Reading substitutions in a minibinder against a pyocin immunity protein

The target is a pyocin immunity protein from Pseudomonadota.

Target sequence: MILTIEKLATYLGRDASILLADLPFKNWVFERYLDVDLKKPLIDYVFTQDGMDFVSDGDDKVNTIFLYSDELRYFRAAVHDMPLTSSRQEVIAHLGTPSKRGGKISDPILGEYGAWDRFTCSGYTIHIEYRIDVDIIKKVSLMRADVVP

Starting binder sequence: MEDLFAGVDEESLKRFAKFLRKNLGFTPLSIAKHGKKAIALVRISDGKLTADERLEELRRRGFSLSDEDVDILKEVYRAYKFWNRIPIFE

Predicted complex (target, then binder):
């Protein structure tokens, strides 16, 4: 299976079952959590051993896909157009100028987060968070364009 | 109770108020009414606790929680978990 960011983005807005039926995800173990305590329900699909999560809405349409690249969680497939080992400079060389960006945040209420770059694409948004101590990818978030937080 | 507010300053309060407004549609009145309990909920340090366990810890620490408080605080915790997974949107 040859995966790219663009291929992964094709799952956004489609039934979660389509992603779950495709290789390599078909062979991966996940846990499914429905958050029934919320006014706007979301369904979490957590692939703890394969370094991926995705969230679907109440109609089980994929809303956001998270790809991890840190010491605890690492996406278990190669992403051929943008390796998840990329530095911030390599990300920008590949994706161009970010539409929005920010530095590290250390906040006593909200927590600590690395620097980030956001890229607006056709039909979806890429949000890349870098590790706190080094500008290397920690997490890539692929979001439907209408679900930008 | 005081430990949950250690290090909280005016800028962190402004950022948290913005978080509540942008993610939950809080008005200034709602922030005034529920903001302190929302901060306390988020500051409970054990990331493994469920929403219900965090609410019980708030009660143990002396917070009085009405049914309205419980409903709103669950929404705050859901929004916080989502925000934690999606980077800051500013």
């Amino acid at each position: 299976m040859i995966l790219t960011i663009e291929k992964l983005a094709t799952y956004l807005g489609r039934d979660a079952s389509i992603l779950l039926a495709d290789l390599p995800f078909k062979n991966w173990v996940f846990e499914r959590y429905l958050d029934v305590d919320l006014k706007k329900p979301l369904i979490d699909y957590v692939f703890t051993q394969d370094g991926m999560d995705f969230v679907s809405d109440g109609d089980d349409k994929v809303n956001t896909i998270f790809l991890y690249s840190d010491e605890l969680r690492y996406f278990r497939a190669a992403v051929h157009d943008m390796p998840l080992t990329s530095s911030r400079q390599e990300v920008i060389a590949h994706l161009g100028t970010p539409s929005k960006r920010g530095g590290k945040i250390s906040d006593p209420i909200l927590g600590e987060y690395g620097a980030w770059d956001r890229f607006t694409c056709s039909g979806y948004t890429i949000h890349i968070e870098y590790r706190i101590d080094v500008d290397i990818i920690k997490k890539v978030s692929l979001m439907r364009a209408d679900v930008v937080p | 109770m005081e430990d949950l507010f250690a290090g909280v300053d005016e800028e962190s309060l402004k950022r948290f108020a913005k978080f509540l407004r942008k993610n939950l549609g809080f008005t200034p009145l709602s922030i005034a009414k529920h903001g302190k309990k929302a901060i306390a909920l988020v500051r409970i340090s054990d990331g493994k606790l469920t929403a219900d366990e965090r609410l019980e810890e708030l009660r143990r620490r002396g917070f009085s929680l009405s049914d309205e408080d419980v409903d709103i605080l669950k929404e705050v915790y859901r929004a916080y978990k989502f925000w934690n997974r999606i980077p800051i949107f500013e």

All structures and binding outcomes here are predictions from modeled complexes, not measurements.

Design 1. Is the binder substitution R78W predicted to be enhancing, neutral or detrimental for affinity?

Result: Neutral. In helix 4, R78 rests against target L38. Tryptophan keeps that contact and also reaches target L42, but the added hydrophobic contact brings no evident benefit. The starting binder remains the parent, the best design so far.

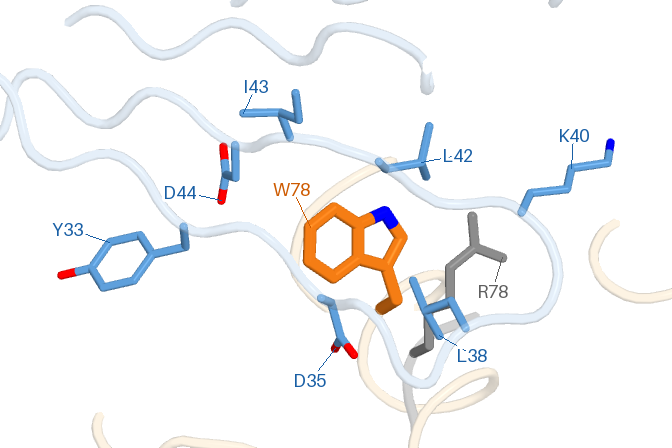
R78W near target L38 and L42, with the old side chain in gray, the new one in orange and target residues in blue. In every panel, a dashed line is a polar contact in that particular model; the discussion ignores those that don't recur across predictions.

Design 2. Would the S12M variant be expected to bind better or worse than the parent?

Result: Far worse. S12 in helix 1 sits against target P108 and I109, and with methionine the binder cannot be placed reliably. A long side chain probably lacks room against this target loop, and serine stays.

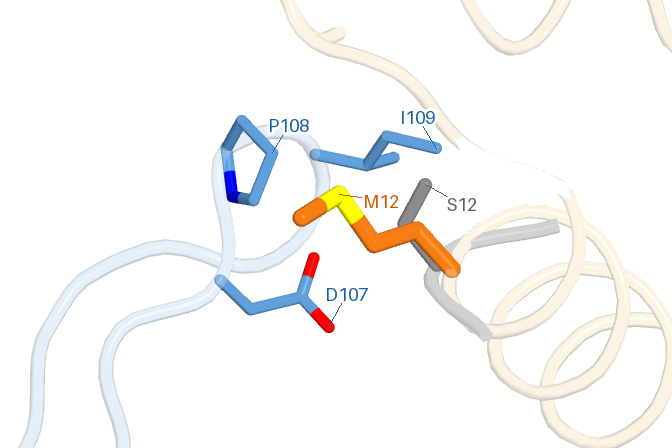
S12M beside target D107, P108 and I109.

Design 3. Should I expect I86F to leave binding intact, or change it?

Result: Leave it intact, by prediction. I86 in helix 4 contacts target F66, M143 and P149, whereas phenylalanine meets T64 and F66. Binder N84 also loses its packing against target Y113. The ring seems only to trade contacts, and the parent is unchanged.

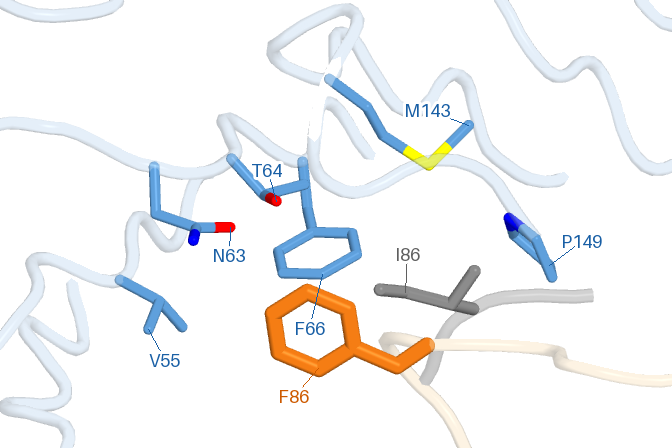
I86F among target T64, F66, M143 and P149.

Design 4. Classify predicted binding after Y80W as increased, decreased or unchanged.

Result: Unchanged. Y80 in helix 4 lies against target L110 and hydrogen bonds to its backbone. Tryptophan lacks the hydroxyl and only grazes target I109 and L110, while binder I86 gains contact with target S141. The hydrogen bond appears dispensable, though the parent keeps tyrosine.

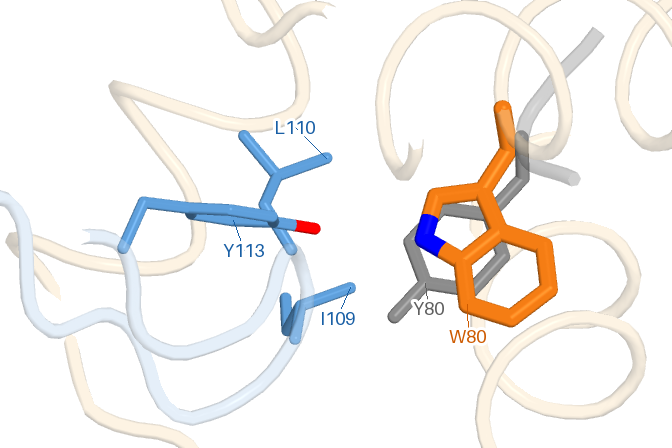
Y80W near target I109, L110 and Y113.

Design 5. Would N84T hurt the binder's modeled grip on the target?

Result: No, binding is predicted to hold steady. Threonine in helix 4 still touches target Y113 but lacks asparagine's hydrogen bond to it. Binder W83 exchanges target L110 and Y113 for P149. With no net gain, the substitution is set aside.

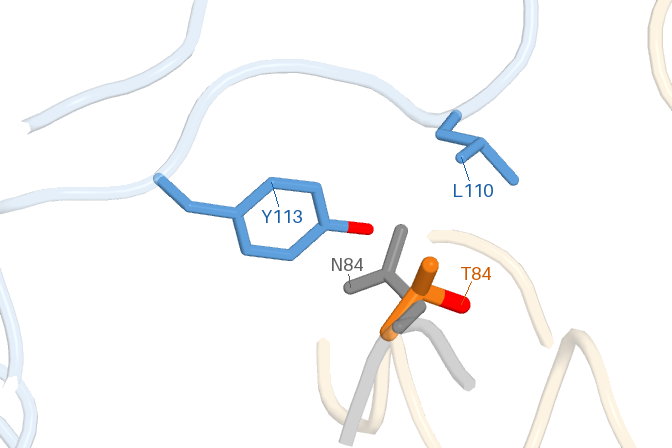
N84T beside target L110 and Y113.

Design 6. Is a variant with W83Y, N84W and E90F worth synthesizing if my goal is tighter binding?

Result: Probably not; predicted binding looks unchanged. In helix 4, position 83 loses target L110 and Y113, and W84 hydrogen bonds to Y113 through its own backbone. In the binder's tail, E90 only brushes target K100, whereas F90 settles against target I105 and Y113. Binder F19 also leaves target L110. Gains and losses may cancel, and the parent stands.

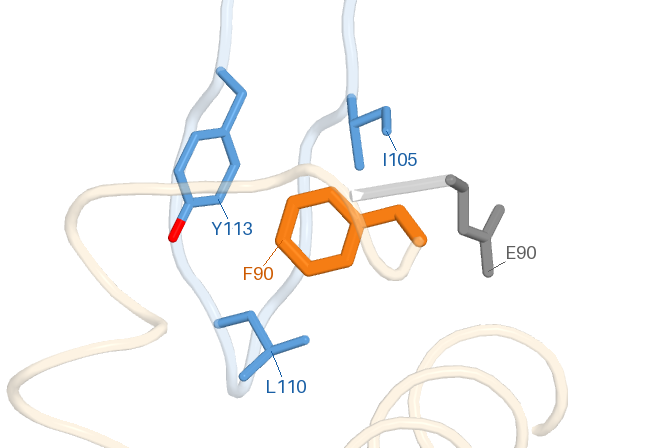
E90F near target I105, L110 and Y113, with the old binder overlaid on the new pose.

Design 7. Classify the predicted effect of F16H on affinity: enhancing, neutral or detrimental?

Result: Detrimental. F16 in helix 1 covers target I109 and L110, and the histidine variant has no dependable modeled complex. A smaller, more polar ring is probably a poor partner for these aliphatic side chains, so phenylalanine stays.

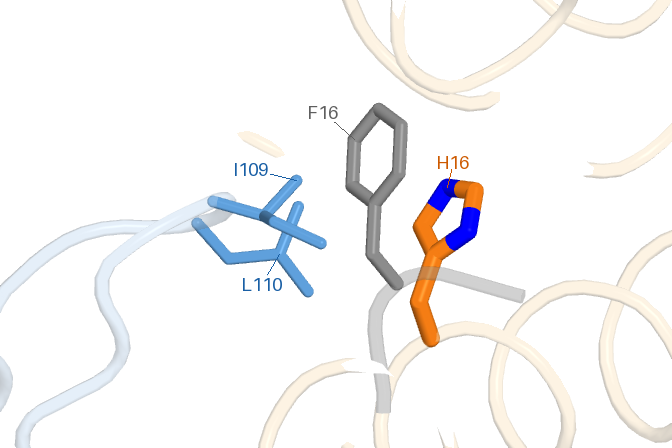
F16H beside target I109 and L110.

Design 8. Would the R54A variant be predicted to bind better or worse than the parent?

Result: Neither; about the same. Position 54 in helix 3 makes no lasting target contact as arginine or alanine, which may explain its tolerance. Binder W83 and N84 lose their packing against target Y113 at no apparent cost. The substitution is not kept.

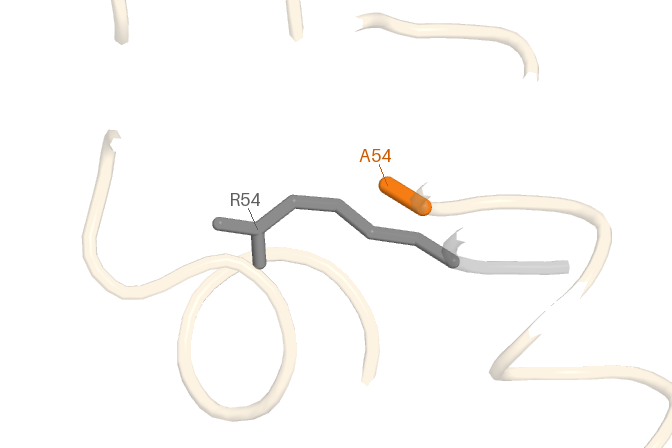
R54A, with no target residue close enough to be drawn.

Design 9. Should I expect P87G to change binding or leave it intact?

Result: A change for the better is predicted, and this becomes the parent. Just past helix 4, proline lightly touches target R118, H127 and E129; glycine is similarly loose against Y113, W116, H127 and E129. Binder F82 gains target V147 and binder W83 gains V148. However, binder F19 and W83 lose target L110, W83 also loses Y113, and binder D52 approaches the like charge of target D37. These contacts do not clearly explain the gain; glycine's flexible backbone may let the tail settle more comfortably.

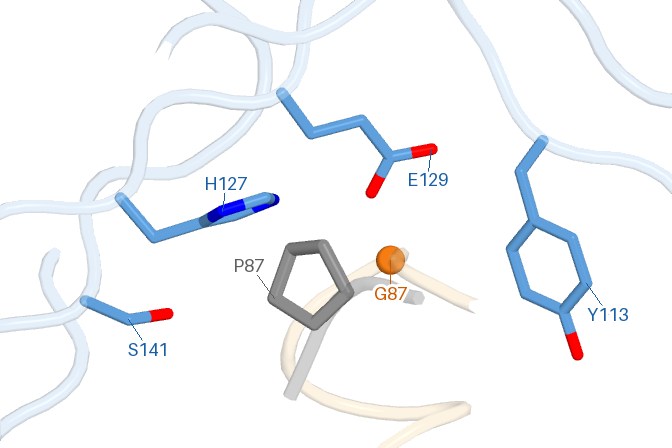
P87G near target Y113, H127, E129 and S141.

Design 10. With G87 in place, does I86F leave predicted binding increased, decreased or unchanged?

Result: Unchanged again. Isoleucine contacts target F66, H127 and M143; phenylalanine contacts T64, F66, S141 and M143, and its backbone hydrogen bonds to H127. Binder V42 gains target I109, but binder W83 loses target V148 and binder E90 loses its salt bridge to target R118. Extra bulk helps in neither background, and isoleucine stays.

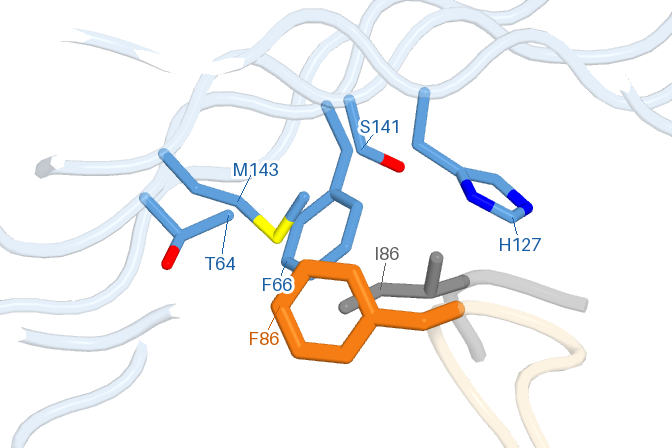
I86F among target T64, F66, H127, S141 and M143.

Design 11. Would L13T weaken the binder's predicted hold on the target?

Result: No, it should hold steady. Leucine and threonine at this helix 1 position both merely skim target I109, so a smaller, more polar side chain probably has little to disturb. The parent is retained.

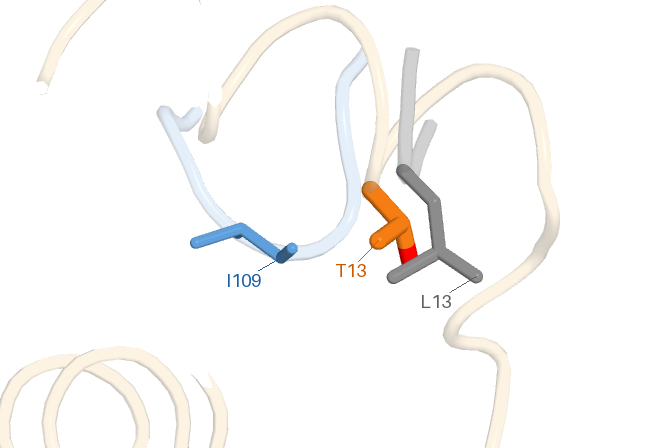
L13T near target I109.

Design 12. For tighter binding, is a variant with F16Q, N84L and F89L worth making?

Result: No, it is predicted to bind far worse and is dropped. In the parent, F16 lies against target I109 and L110, N84 hydrogen bonds to target Y113, and F89 in the tail contacts target L110 and Y113. The variant has no trustworthy bound arrangement. A polar residue at 16 is a plausible cause, given F16H, but the substitutions cannot be judged separately.

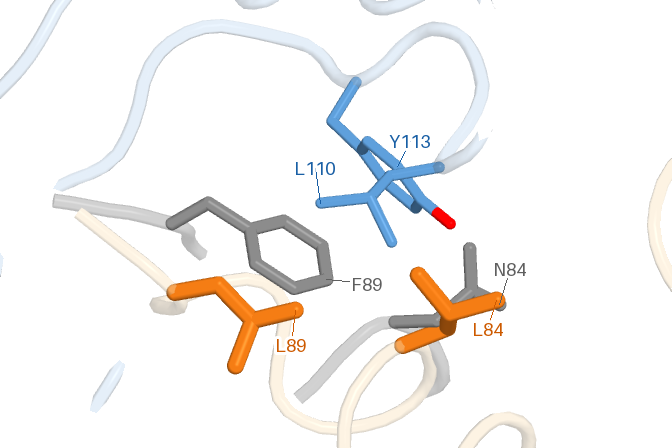
F89L and N84L beside target L110 and Y113.

Design 13. Is the computed effect of I88A on affinity enhancing, neutral or detrimental?

Result: Strongly enhancing, and this becomes the parent. I88 in the tail presses against target R118 and H127, whereas alanine meets target W116. Binder K81 gains a salt bridge to target D44, while binder V42 and F82 gain target I109 and P149, respectively. Binder W83 loses target V148, and binder N84 retains only its hydrogen bond to target Y113. Removing a branched hydrophobic group from beside polar residues may let the whole binder seat better.

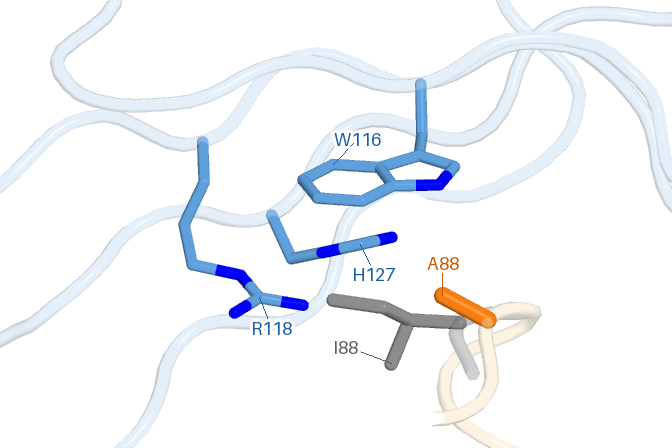
I88A near target W116, R118 and H127.

Design 14. Would a variant with S30I, F82W and N84S be expected to bind better or worse than the parent?

Result: Better, and all three are carried forward. Position 30 in helix 2 has no stable target contact either way. F82 in helix 4 contacts target V147 and P149; tryptophan, larger and with a ring NH, reaches target T64 and F66 and hydrogen bonds to the V147 backbone. Binder S84 keeps the hydrogen bond to target Y113 and adds packing.

Elsewhere, binder R15, A51 and I86 gain contacts with target I105, D37 and P149, respectively. Binder K81 loses its salt bridge, and binder A88 and E90 lose packing against target W116 and K100. No single substitution can take the credit.

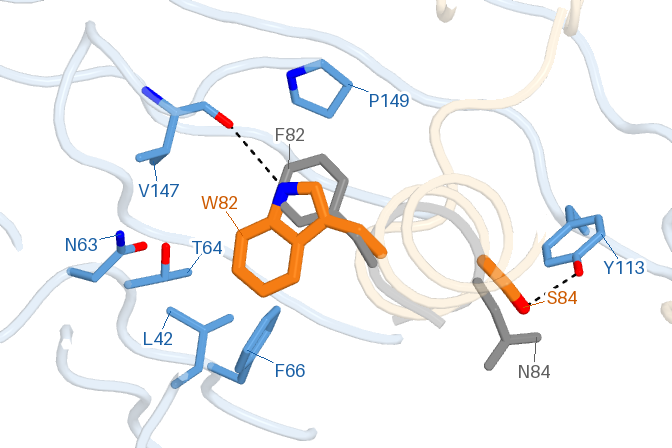
F82W and N84S with target T64, F66, Y113, V147 and P149.

Design 15. Should I expect binding to stay intact with T50S, or to change?

Result: It is predicted to stay intact. T50, in the loop before helix 3, has only glancing contact with target D37, and serine has no persistent contact. The lost methyl group seems unimportant, and the parent stands.

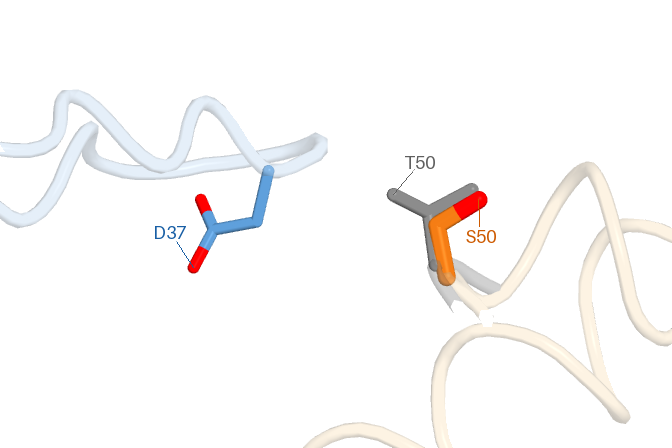
T50S near target D37.

Design 16. Classify predicted binding with D52Y, R78S and A88L as increased, decreased or unchanged.

Result: Greatly decreased, so none is kept. In the parent, D52 in helix 3 brushes target D37, R78 contacts target L38, and A88 contacts target P149. The variant cannot be positioned with confidence. Renewed bulk at 88 is a reasonable suspect, given I88A, although the other substitutions may contribute.

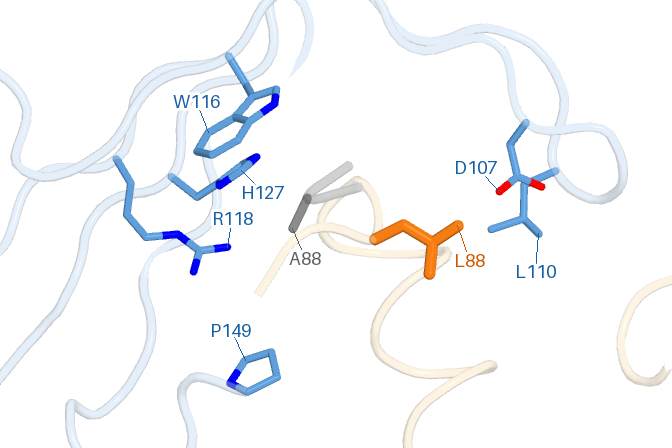
A88L among target W116, R118, H127 and P149.

Design 14 is the best overall. It carries S30I, F82W, N84S, P87G and I88A, has a confidently modeled interface, and is predicted to bind far better than the starting binder.

Final binder sequence: MEDLFAGVDEESLKRFAKFLRKNLGFTPLIIAKHGKKAIALVRISDGKLTADERLEELRRRGFSLSDEDVDILKEVYRAYKWWSRIGAFE

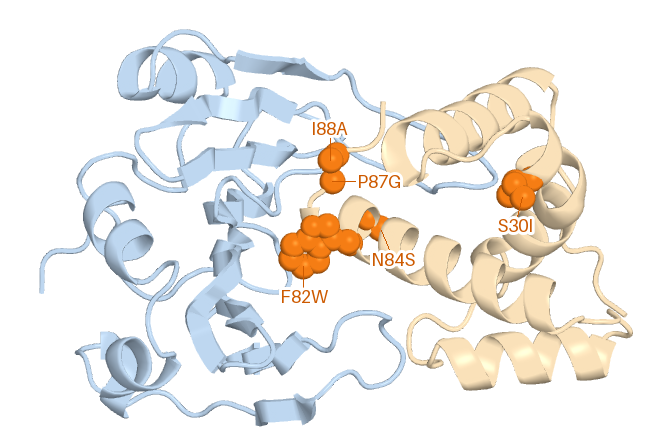
The final complex, with the target in pale blue, the binder in pale orange and side chains that differ from the start as orange spheres.

The predictions favor a binder that surrounds target P108, I109 and L110 with a largely hydrophobic surface. Binder V8, F16, I39, V42 and Y80 supply it, with a small residue at 12 and a hydrogen bond from R43 to the target backbone. Complementary charges accompany this packing, although their importance is not isolated: binder R15 pairs with target D107, binder R85 with target D44 and D53, and binder E90 with target K100.

Against the target's strands, the favored design places hydrophobic W82 and I86 on target F66. Small residues are preferred at binder 87 and 88, and the neighboring aromatic F89 rests on target L110 and Y113. Binder position 84 also meets Y113 and accepts several side chains.

The predictions argue against methionine at 12, polar replacements at 16, proline at 87 and bulky aliphatic residues at 88. Larger aromatic groups at 78, 80 or 86 are tolerated but bring no expected gain; the clearest predicted gains come from trimming side chains in the tail.